Designing a minibinder against a DUF1798 domain-containing protein

The binder covers a mostly helical surface of a DUF1798 domain-containing protein, where a patch of aromatic and aliphatic side chains lies beside a stretch rich in acids and lysines. Everything here about structure and binding is predicted by computation, with nothing measured at the bench.

Target sequence: MLSKENLDLKTYNEKLLRLNEEAESYYINQVRKEGYEPDFFGVVKPFADRVKETSENWKPLAEAFVLKTKPKHLYPIQITHTFDNLEVVAIKSFYPKTGLKKQIETFKSVAFVLNQLNQLLDEEQDTTHH

Starting binder, 85 residues: GDALRRILRSYRVPEDSPDERNPLLRQLLDLMEQAVETFDDRRDVRRARILIEVARDEGASRSGRIQILEFIVFILEREEERQSQ

Predicted structure:
């Protein structure tokens, strides 16, 4: 059984994964279509606010987890970079002039860290379950 | 502060020329970028920085730019007020 802090971390981490996937799907399928016009107050800001709230709750828990468990391939700086990249995703994903390759790399960078953290949380659950 | 609001107000006035050559837009974005550098690197300041980059993109509509510029001014005014306390 995960601790309260680790259960909360897993919940926020999974929500950020879904938000990152939503942003990628919207970018690829809607934003790049001819005739698309961004709607900052109706679409972008509400989405960015959800990402901001979730990531603000996520970051201190993720930092604490990494500092406590000291995994071999996940460092605190990667938590900070992912936090910053989530703000980029939350806004630039809605604007077609963002370079496609760079934006796809940003989605992948975010997903890599979040998936790695999920895997580490699952491993922690398995060792403490016994 | 007041300078950003005055320039934004002037930029809002309808005109014939394309945004790409609008000296008010360039002046406004340059001042916003300078202002951002005077604040602590907080989340809202990072958001403003991203939005300045978006507003510089040449493909954005004038109406879309005005929405972003208004929100950037809102962020900067709130951060200025916070630092003065």
């Amino acid at each position: 059984m995960l601790s309260k802090e680790n259960l909360d971390l897993k919940t926020y981490n999974e929500k950020l994964l879904r938000l990152n996937e939503e942003a990628e799907s919207y970018y690829i399928n809607q934003v790049r279509k001819e005739g698309y016009e961004p709607d900052f107050f109706g679409v972008v800001k509400p989405f960015a606010d959800r990402v901001k709230e979730t990531s603000e709750n996520w970051k201190p828990l993720a930092e604490a987890f990494v500092l406590k468990t000291k995994p071999k391939h996940l460092y605190p700086i990667q938590i900070t970079h992912t936090f910053d990249n989530l703000e980029v995703v939350a806004i630039k994903s809605f604007y077609p002039k963002t370079g496609l390759k760079k934006q796809i790399e940003t989605f992948k960078s975010v997903a890599f860290v979040l998936n790695q953290l999920n895997q580490l949380l699952d491993e922690e659950q398995d060792t403490t379950h016994h | 502060g007041d300078a950003l609001r005055r320039i934004l107000r002037s930029y809002r006035v309808p005109e014939d020329s394309p945004d790409e050559r609008n000296p008010l837009l360039r002046q406004l974005l340059d001042l916003m970028e300078q202002a951002v550098e005077t604040f602590d690197d907080r989340r809202d300041v990072r958001r403003a920085r991203i939005l300045i980059e978006v507003a510089r993109d040449e493909g954005a509509s004038r109406s879309g730019r005005i929405q972003i510029l208004e929100f950037i001014v809102f962020i900067l005014e709130r951060e200025e007020e916070r630092q003065s306390q």

The binder's third helix sets Arg43, Asp44, Arg46, Arg47 and Glu53 against the target's charges, and Ile50, Leu51 and Val54 against its nonpolar surface. Its fourth helix brings Gln67, Ile68 and Phe71 to the target's Phe40, Phe41 and Tyr95. Each step mutates the binder's best version so far, the working design, and is compared with it.

Step 1 is R46H+Q67L, and predicted affinity turns out about the same. His46 trades arginine's salt bridge to the target's Asp84 for a backbone hydrogen bond and packing there and on Glu87. Leu67 keeps the target's Phe41 but lets go of Phe40. Gains and losses may balance, and the starting binder stays.

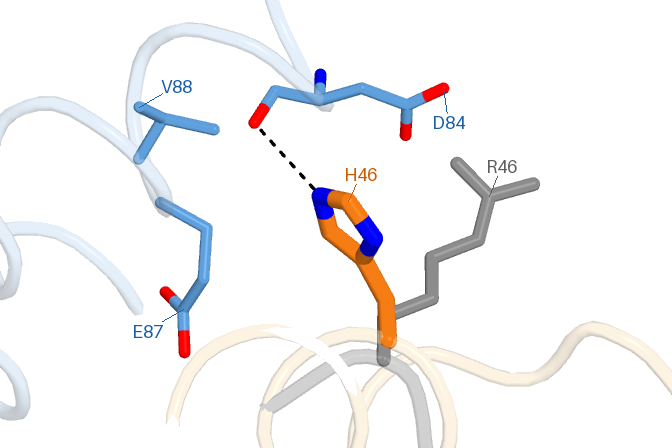
R46H beside target Asp84, Glu87 and Val88, with the old side chain gray, the new one orange and the target's residues blue. Each close-up shows one of several predicted models, with close polar atoms joined by dashes; a bond that most other predictions lack is treated as absent in the text.

In step 2, V54I+Q67L is a much weaker binder in the model. Ile54 touches the target's Tyr95 as valine did, and Leu67 again reaches only Phe41. The binder's Leu51 also slips off the target's Ile91, but these modest shifts hardly explain so large a drop.

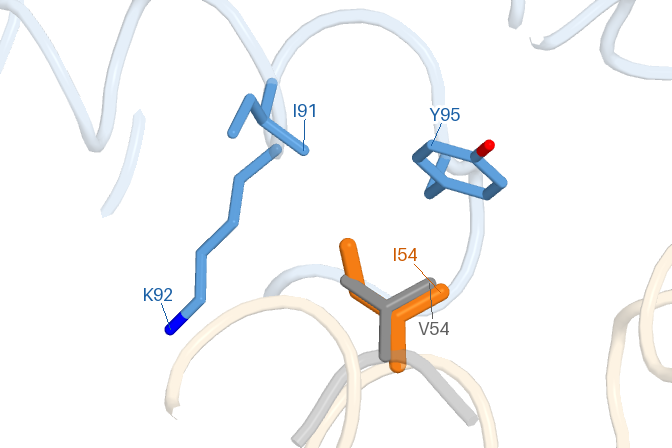
V54I with target Ile91, Lys92 and Tyr95.

Step 3 tries L51Q+V54L, and predicted engagement of the target wanes sharply. The variant cannot be placed reliably, so its contacts are unknown. Leu51 normally lies against the target's Phe40 and Ile91, where a polar amide would plausibly fit badly, though the larger leucine facing Tyr95 may contribute.

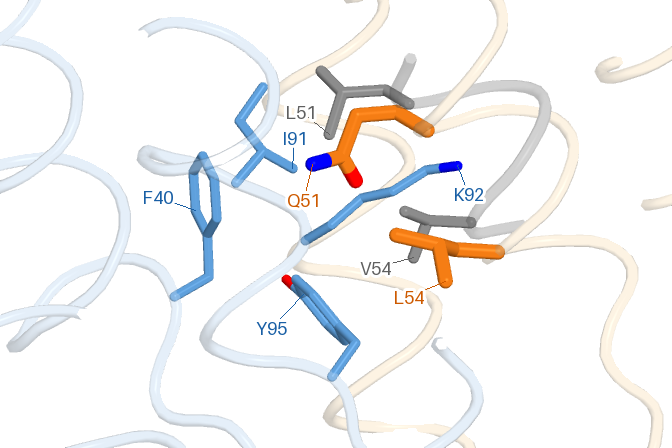
L51Q and V54L with target Phe40, Ile91, Lys92 and Tyr95.

For step 4, R47A+F71L, the computed call is strongly unfavorable, and no dependable binding mode emerges. Arg47 forms salt bridges with the target's Asp49 and Glu87 and hydrogen-bonds to the Ala48 backbone, none of which a methyl group can do. Leucine also offers less surface than Phe71 to the target's Phe40, Phe41 and Lys45.

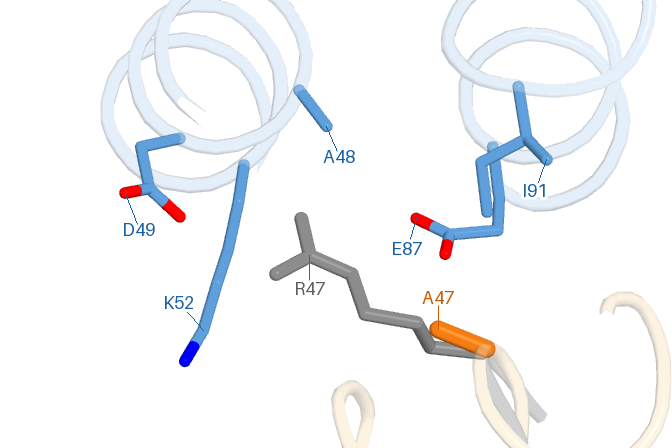
R47A with target Ala48, Asp49, Lys52, Glu87 and Ile91.

With R46K+F71Y in step 5, predicted affinity comes out higher. Lys46 preserves the salt bridge to the target's Asp84, and Tyr71 preserves the packing on Phe40, Phe41 and Lys45. Both mutations are conservative, and the unchanged partners leave the gain unexplained. The pair is carried forward as the working design.

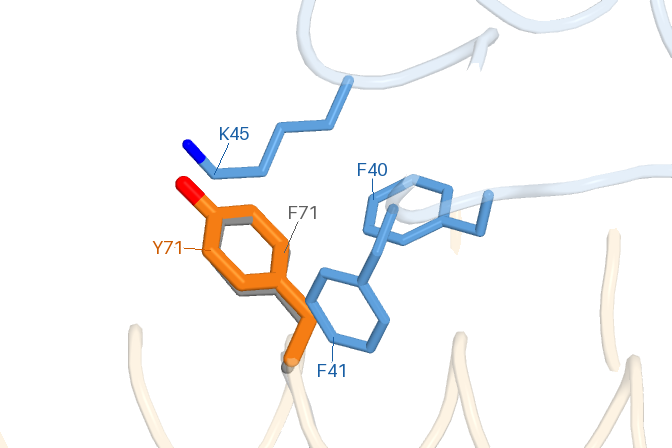
F71Y with target Phe40, Phe41 and Lys45.

Step 6, I68L+S84A, gives what is expected to be an equally effective binder. Leu68 holds on to the target's Tyr95 and adds Phe40, while binder position 84 makes no lasting contact either way. Position 68 seems to accept either aliphatic shape, and neither mutation is kept.

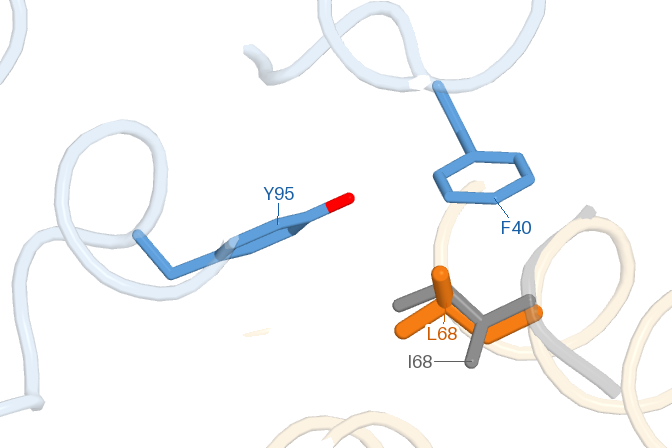
I68L with target Phe40 and Tyr95.

In step 7, modelled engagement by the E58V+I68K variant falls steeply, leaving no trustworthy placement. Glu58, in a binder loop, only grazes the target's Lys97, whereas Ile68 rests on Tyr95. A charge at that nonpolar contact is a reasonable suspect, but the two mutations cannot be separated.

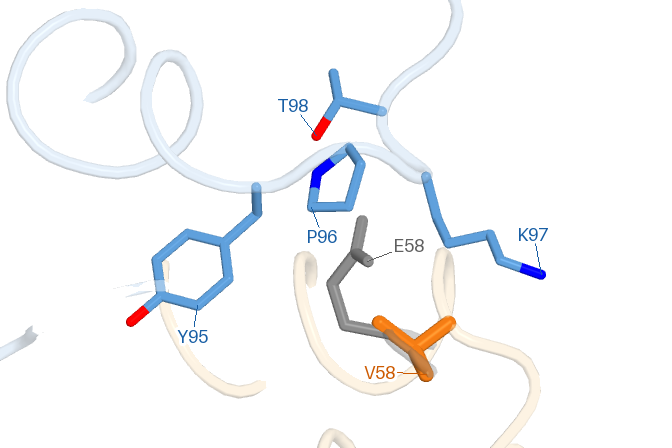
E58V with target Tyr95, Pro96, Lys97 and Thr98.

Step 8 evaluates R43L+E58A, and the predicted effect is neutral. Leu43 gives up arginine's salt bridges to the target's Glu56 and Glu87 and its hydrogen bond to Ser55, but packs against Lys52, Glu56, Phe83 and Glu87. Ala58 picks up the target's Tyr95. Packing may stand in for charge here, and the working design stays.

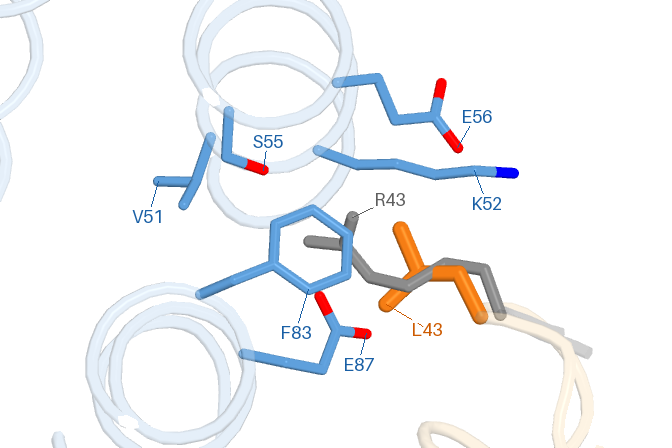
R43L with target Lys52, Ser55, Glu56, Phe83 and Glu87.

Predicted affinity after step 9, Q67F+Y71N, is far lower. In the working design, Gln67 hydrogen-bonds to the backbone of the target's Phe40 and Phe41; Phe67 can only pack against them. The short Asn71 keeps Phe40 but loses Phe41 and Lys45. Both mutations weaken the contacts with one patch, which probably accounts for the result.

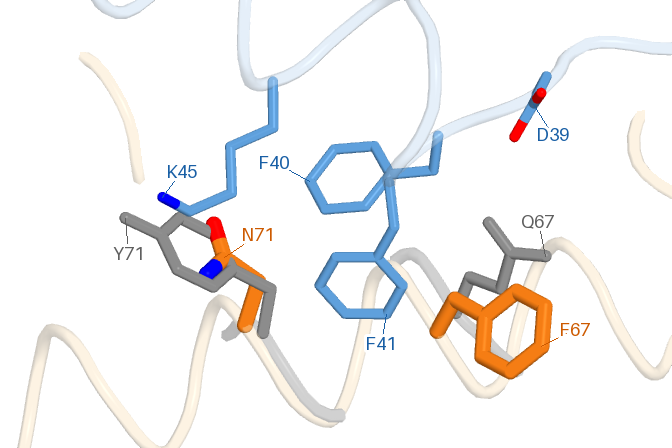
Q67F and Y71N with target Asp39, Phe40, Phe41 and Lys45.

In step 10, A60R+Q67E is predicted to bind about as well as the working design, which it does not replace. Glu67 loses the backbone hydrogen bonds and touches only the target's Phe41, while Arg60 reaches from the loop to the target's Tyr95. Either the new contact compensates or those bonds are dispensable.

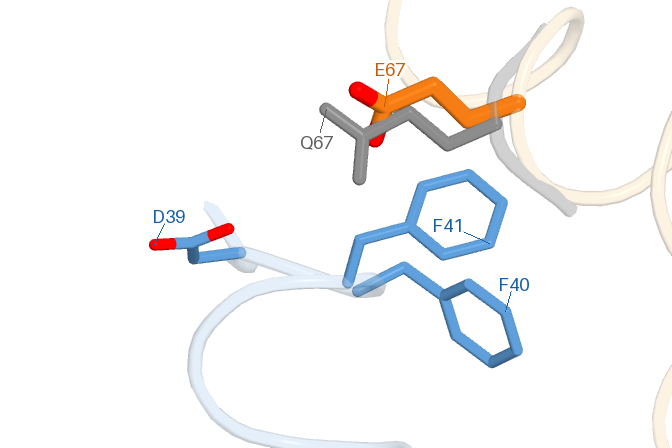
Q67E with target Asp39, Phe40 and Phe41.

With V54I+A60S in step 11, computed engagement persists essentially unchanged, and neither mutation is adopted. Ile54 meets the target's Lys92 and Tyr95 as valine does, and Ser60 stays clear of the interface. The binder's Leu51 again loses the target's Ile91, so neither that loss nor V54I is invariably as costly as step 2 might suggest.

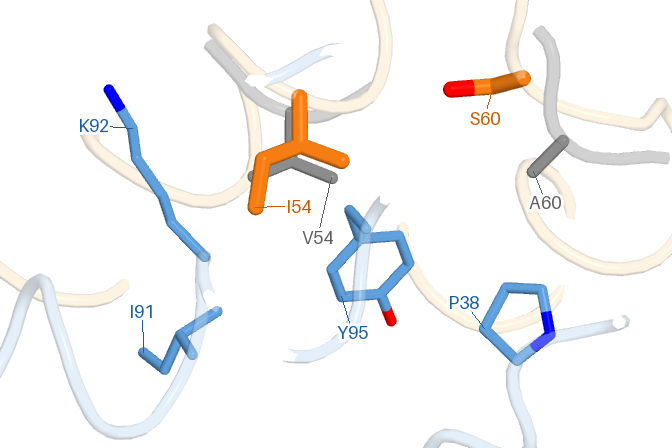
V54I and A60S with target Pro38, Ile91, Lys92 and Tyr95.

Step 12 tests L51V+Q67W, and the model's verdict is strongly unfavorable. The shorter Val51 touches the target's Phe40 but not Ile91, and bulky Trp67 touches only Phe41. Elsewhere, the binder's Val54, Ser61 and Ile68 lose the target's Lys92, Glu37 and Tyr95, respectively, suggesting that the size changes unsettle both helices.

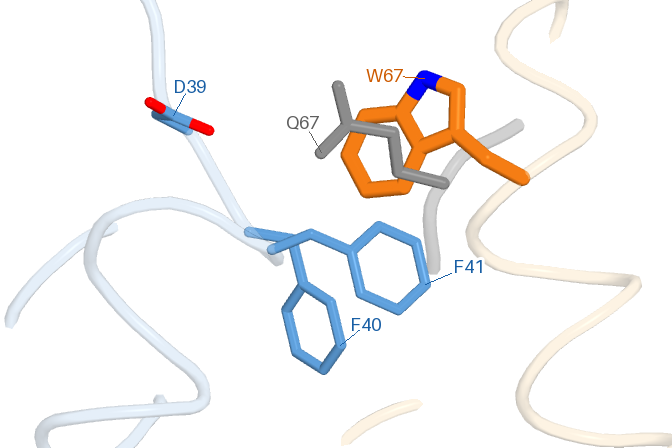
Q67W with target Asp39, Phe40 and Phe41.

After I50F+V54F in step 13, predicted affinity is much lower. Phe50 retains the target's Glu87, Val88 and Lys92 but loses Ile91, which Phe54 now touches along with Lys92 and Tyr95. The binder's Tyr71 also leaves the target's Phe41. These rings may be too bulky for the helix to sit as before.

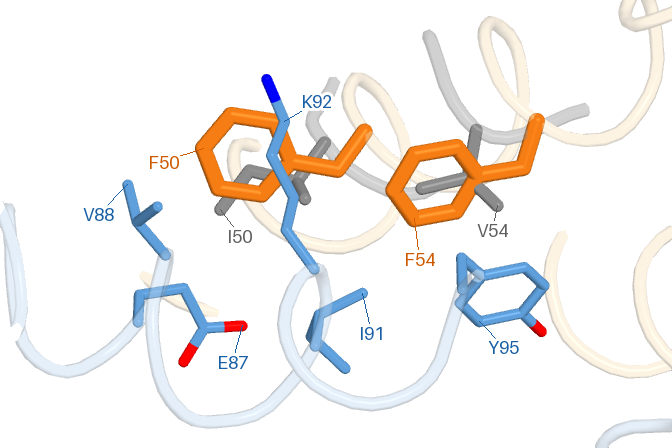
I50F and V54F with target Glu87, Val88, Ile91, Lys92 and Tyr95.

Step 14, L51P+Y71F, yields a far weaker binder by prediction. Pro51 no longer holds the target's Phe40 or Ile91, Phe71 misses Phe41, and the binder's Arg43 and Asp44 lose the target's Lys52. Since Phe71 is the starting residue, the likelier cause is proline, which tends to distort a helix.

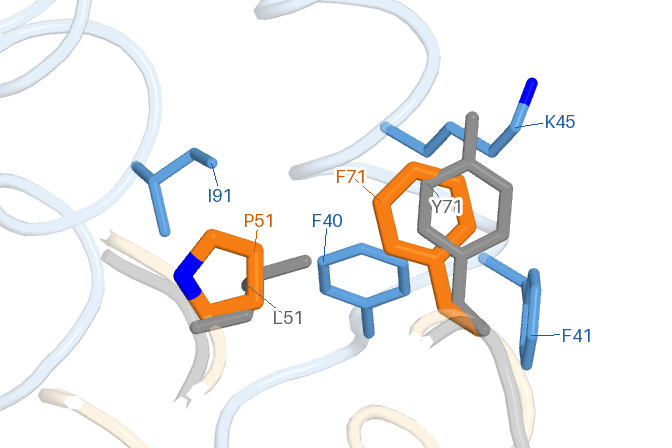
L51P and Y71F with target Phe40, Phe41, Lys45 and Ile91.

In step 15, expected engagement by I68F+Y71N drops heavily. Phe68 touches the target's Tyr95 just as isoleucine does, while Asn71 again reaches only Phe40, and the binder's Ser61 loses its hydrogen bond to the target's Glu37. Asn71 is shared with step 9, which points to its short reach without proving it responsible.

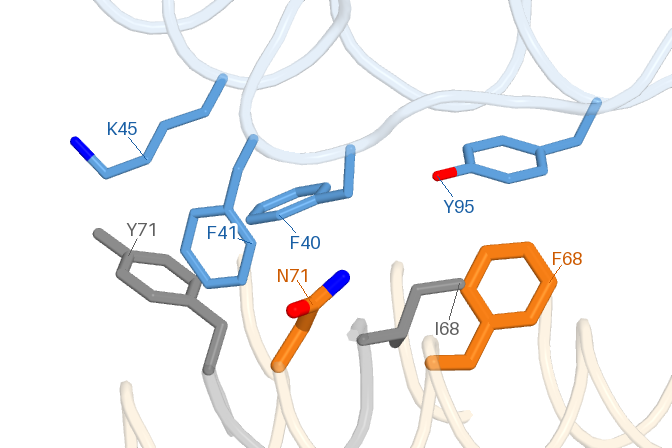
I68F and Y71N with target Phe40, Phe41, Lys45 and Tyr95.

For step 16, R47P+L51K, the computed effect is very unfavorable, and the model finds no convincing complex. Proline removes Arg47's salt bridges to the target's Asp49 and Glu87 and may kink the helix. Lysine brings a charge to the nonpolar site between the target's Phe40 and Ile91. Either could be enough.

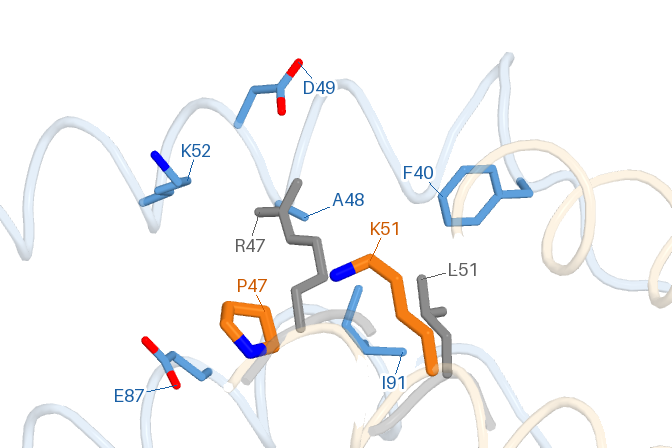
R47P and L51K with target Phe40, Ala48, Asp49, Glu87 and Ile91.

Step 17 is R43Q+R47N, and predicted affinity turns out far lower. Gln43 merely rests on the target's Lys52 and Asn47 on Ile91, with both arginines' salt bridges gone. The binder's Lys46 swings from the target's Asp84 to Glu87. Because step 8 tolerates losing Arg43, Arg47 looks the greater loss.

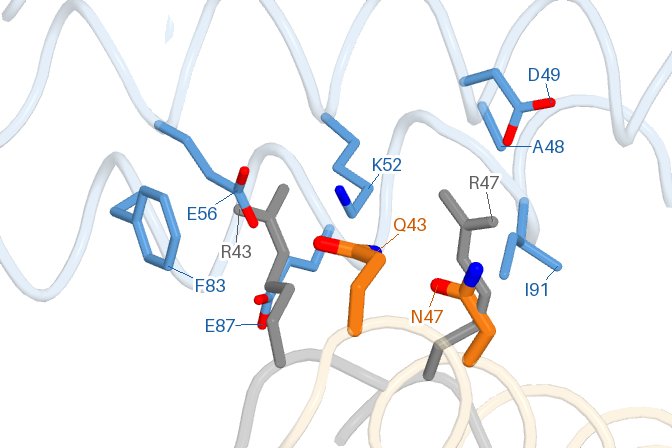
R43Q and R47N with target Asp49, Lys52, Glu56, Phe83, Glu87 and Ile91.

In step 18, G64A+Y71E is predicted to be a stronger binder, and it becomes the working design. Ala64 touches the target's Pro38, which glycine does not, and alanine generally steadies a helix. Glu71 gives up the target's Phe41 but still packs on Phe40 and Lys45, and adds a salt bridge to that lysine. The binder's Arg47 now lies near the same lysine, a repulsion the glutamate may soften. Either mutation, or both, could supply the gain.

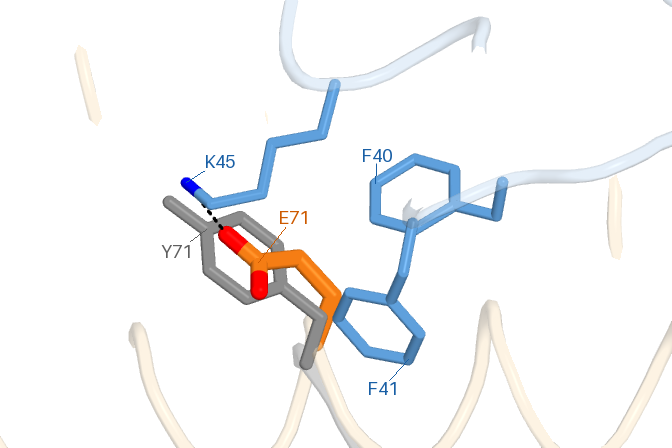
Y71E with target Phe40, Phe41 and Lys45.

The best design overall carries R46K+G64A+F71E relative to the start. It is predicted to bind better than the starting binder, with a confidently modelled interface.

Final sequence: GDALRRILRSYRVPEDSPDERNPLLRQLLDLMEQAVETFDDRRDVKRARILIEVARDEGASRSARIQILEEIVFILEREEERQSQ

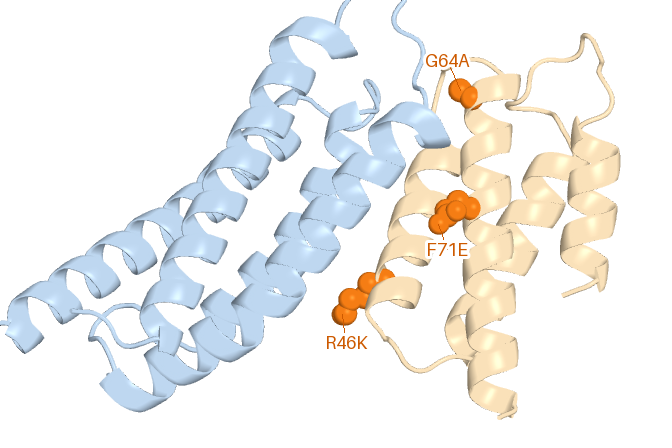
The whole final complex, with the target pale blue, the binder pale orange and the side chains that differ from the start as orange spheres.

The predictions favor a binder with a fitted aliphatic center and complementary charges around it. Arg47 appears central, reaching the target's Asp49, Glu87 and Ala48 backbone, and so does Leu51, against the target's Phe40 and Ile91. Every variant replacing either fares much worse in the model, though always alongside another mutation. Binder positions 50, 54 and 68 suit moderately sized aliphatic side chains over the target's Val88, Ile91, Lys92 and Tyr95.

Around that center, the favored binder pairs Lys46 with the target's Asp84, Asp44 with Lys52 and Glu53 with Lys92, and rests Ala64 on Pro38. Binder position 71 seems to need enough reach to meet both the target's Phe40 and Lys45, whether with a ring or with glutamate. Positions 43 and 67 are more forgiving, although arginine and glutamine remain there. The predictions argue against proline in the third helix, polar or charged residues at 51, lysine at 68, asparagine at 71, and large rings at 50, 54, 67 or 68.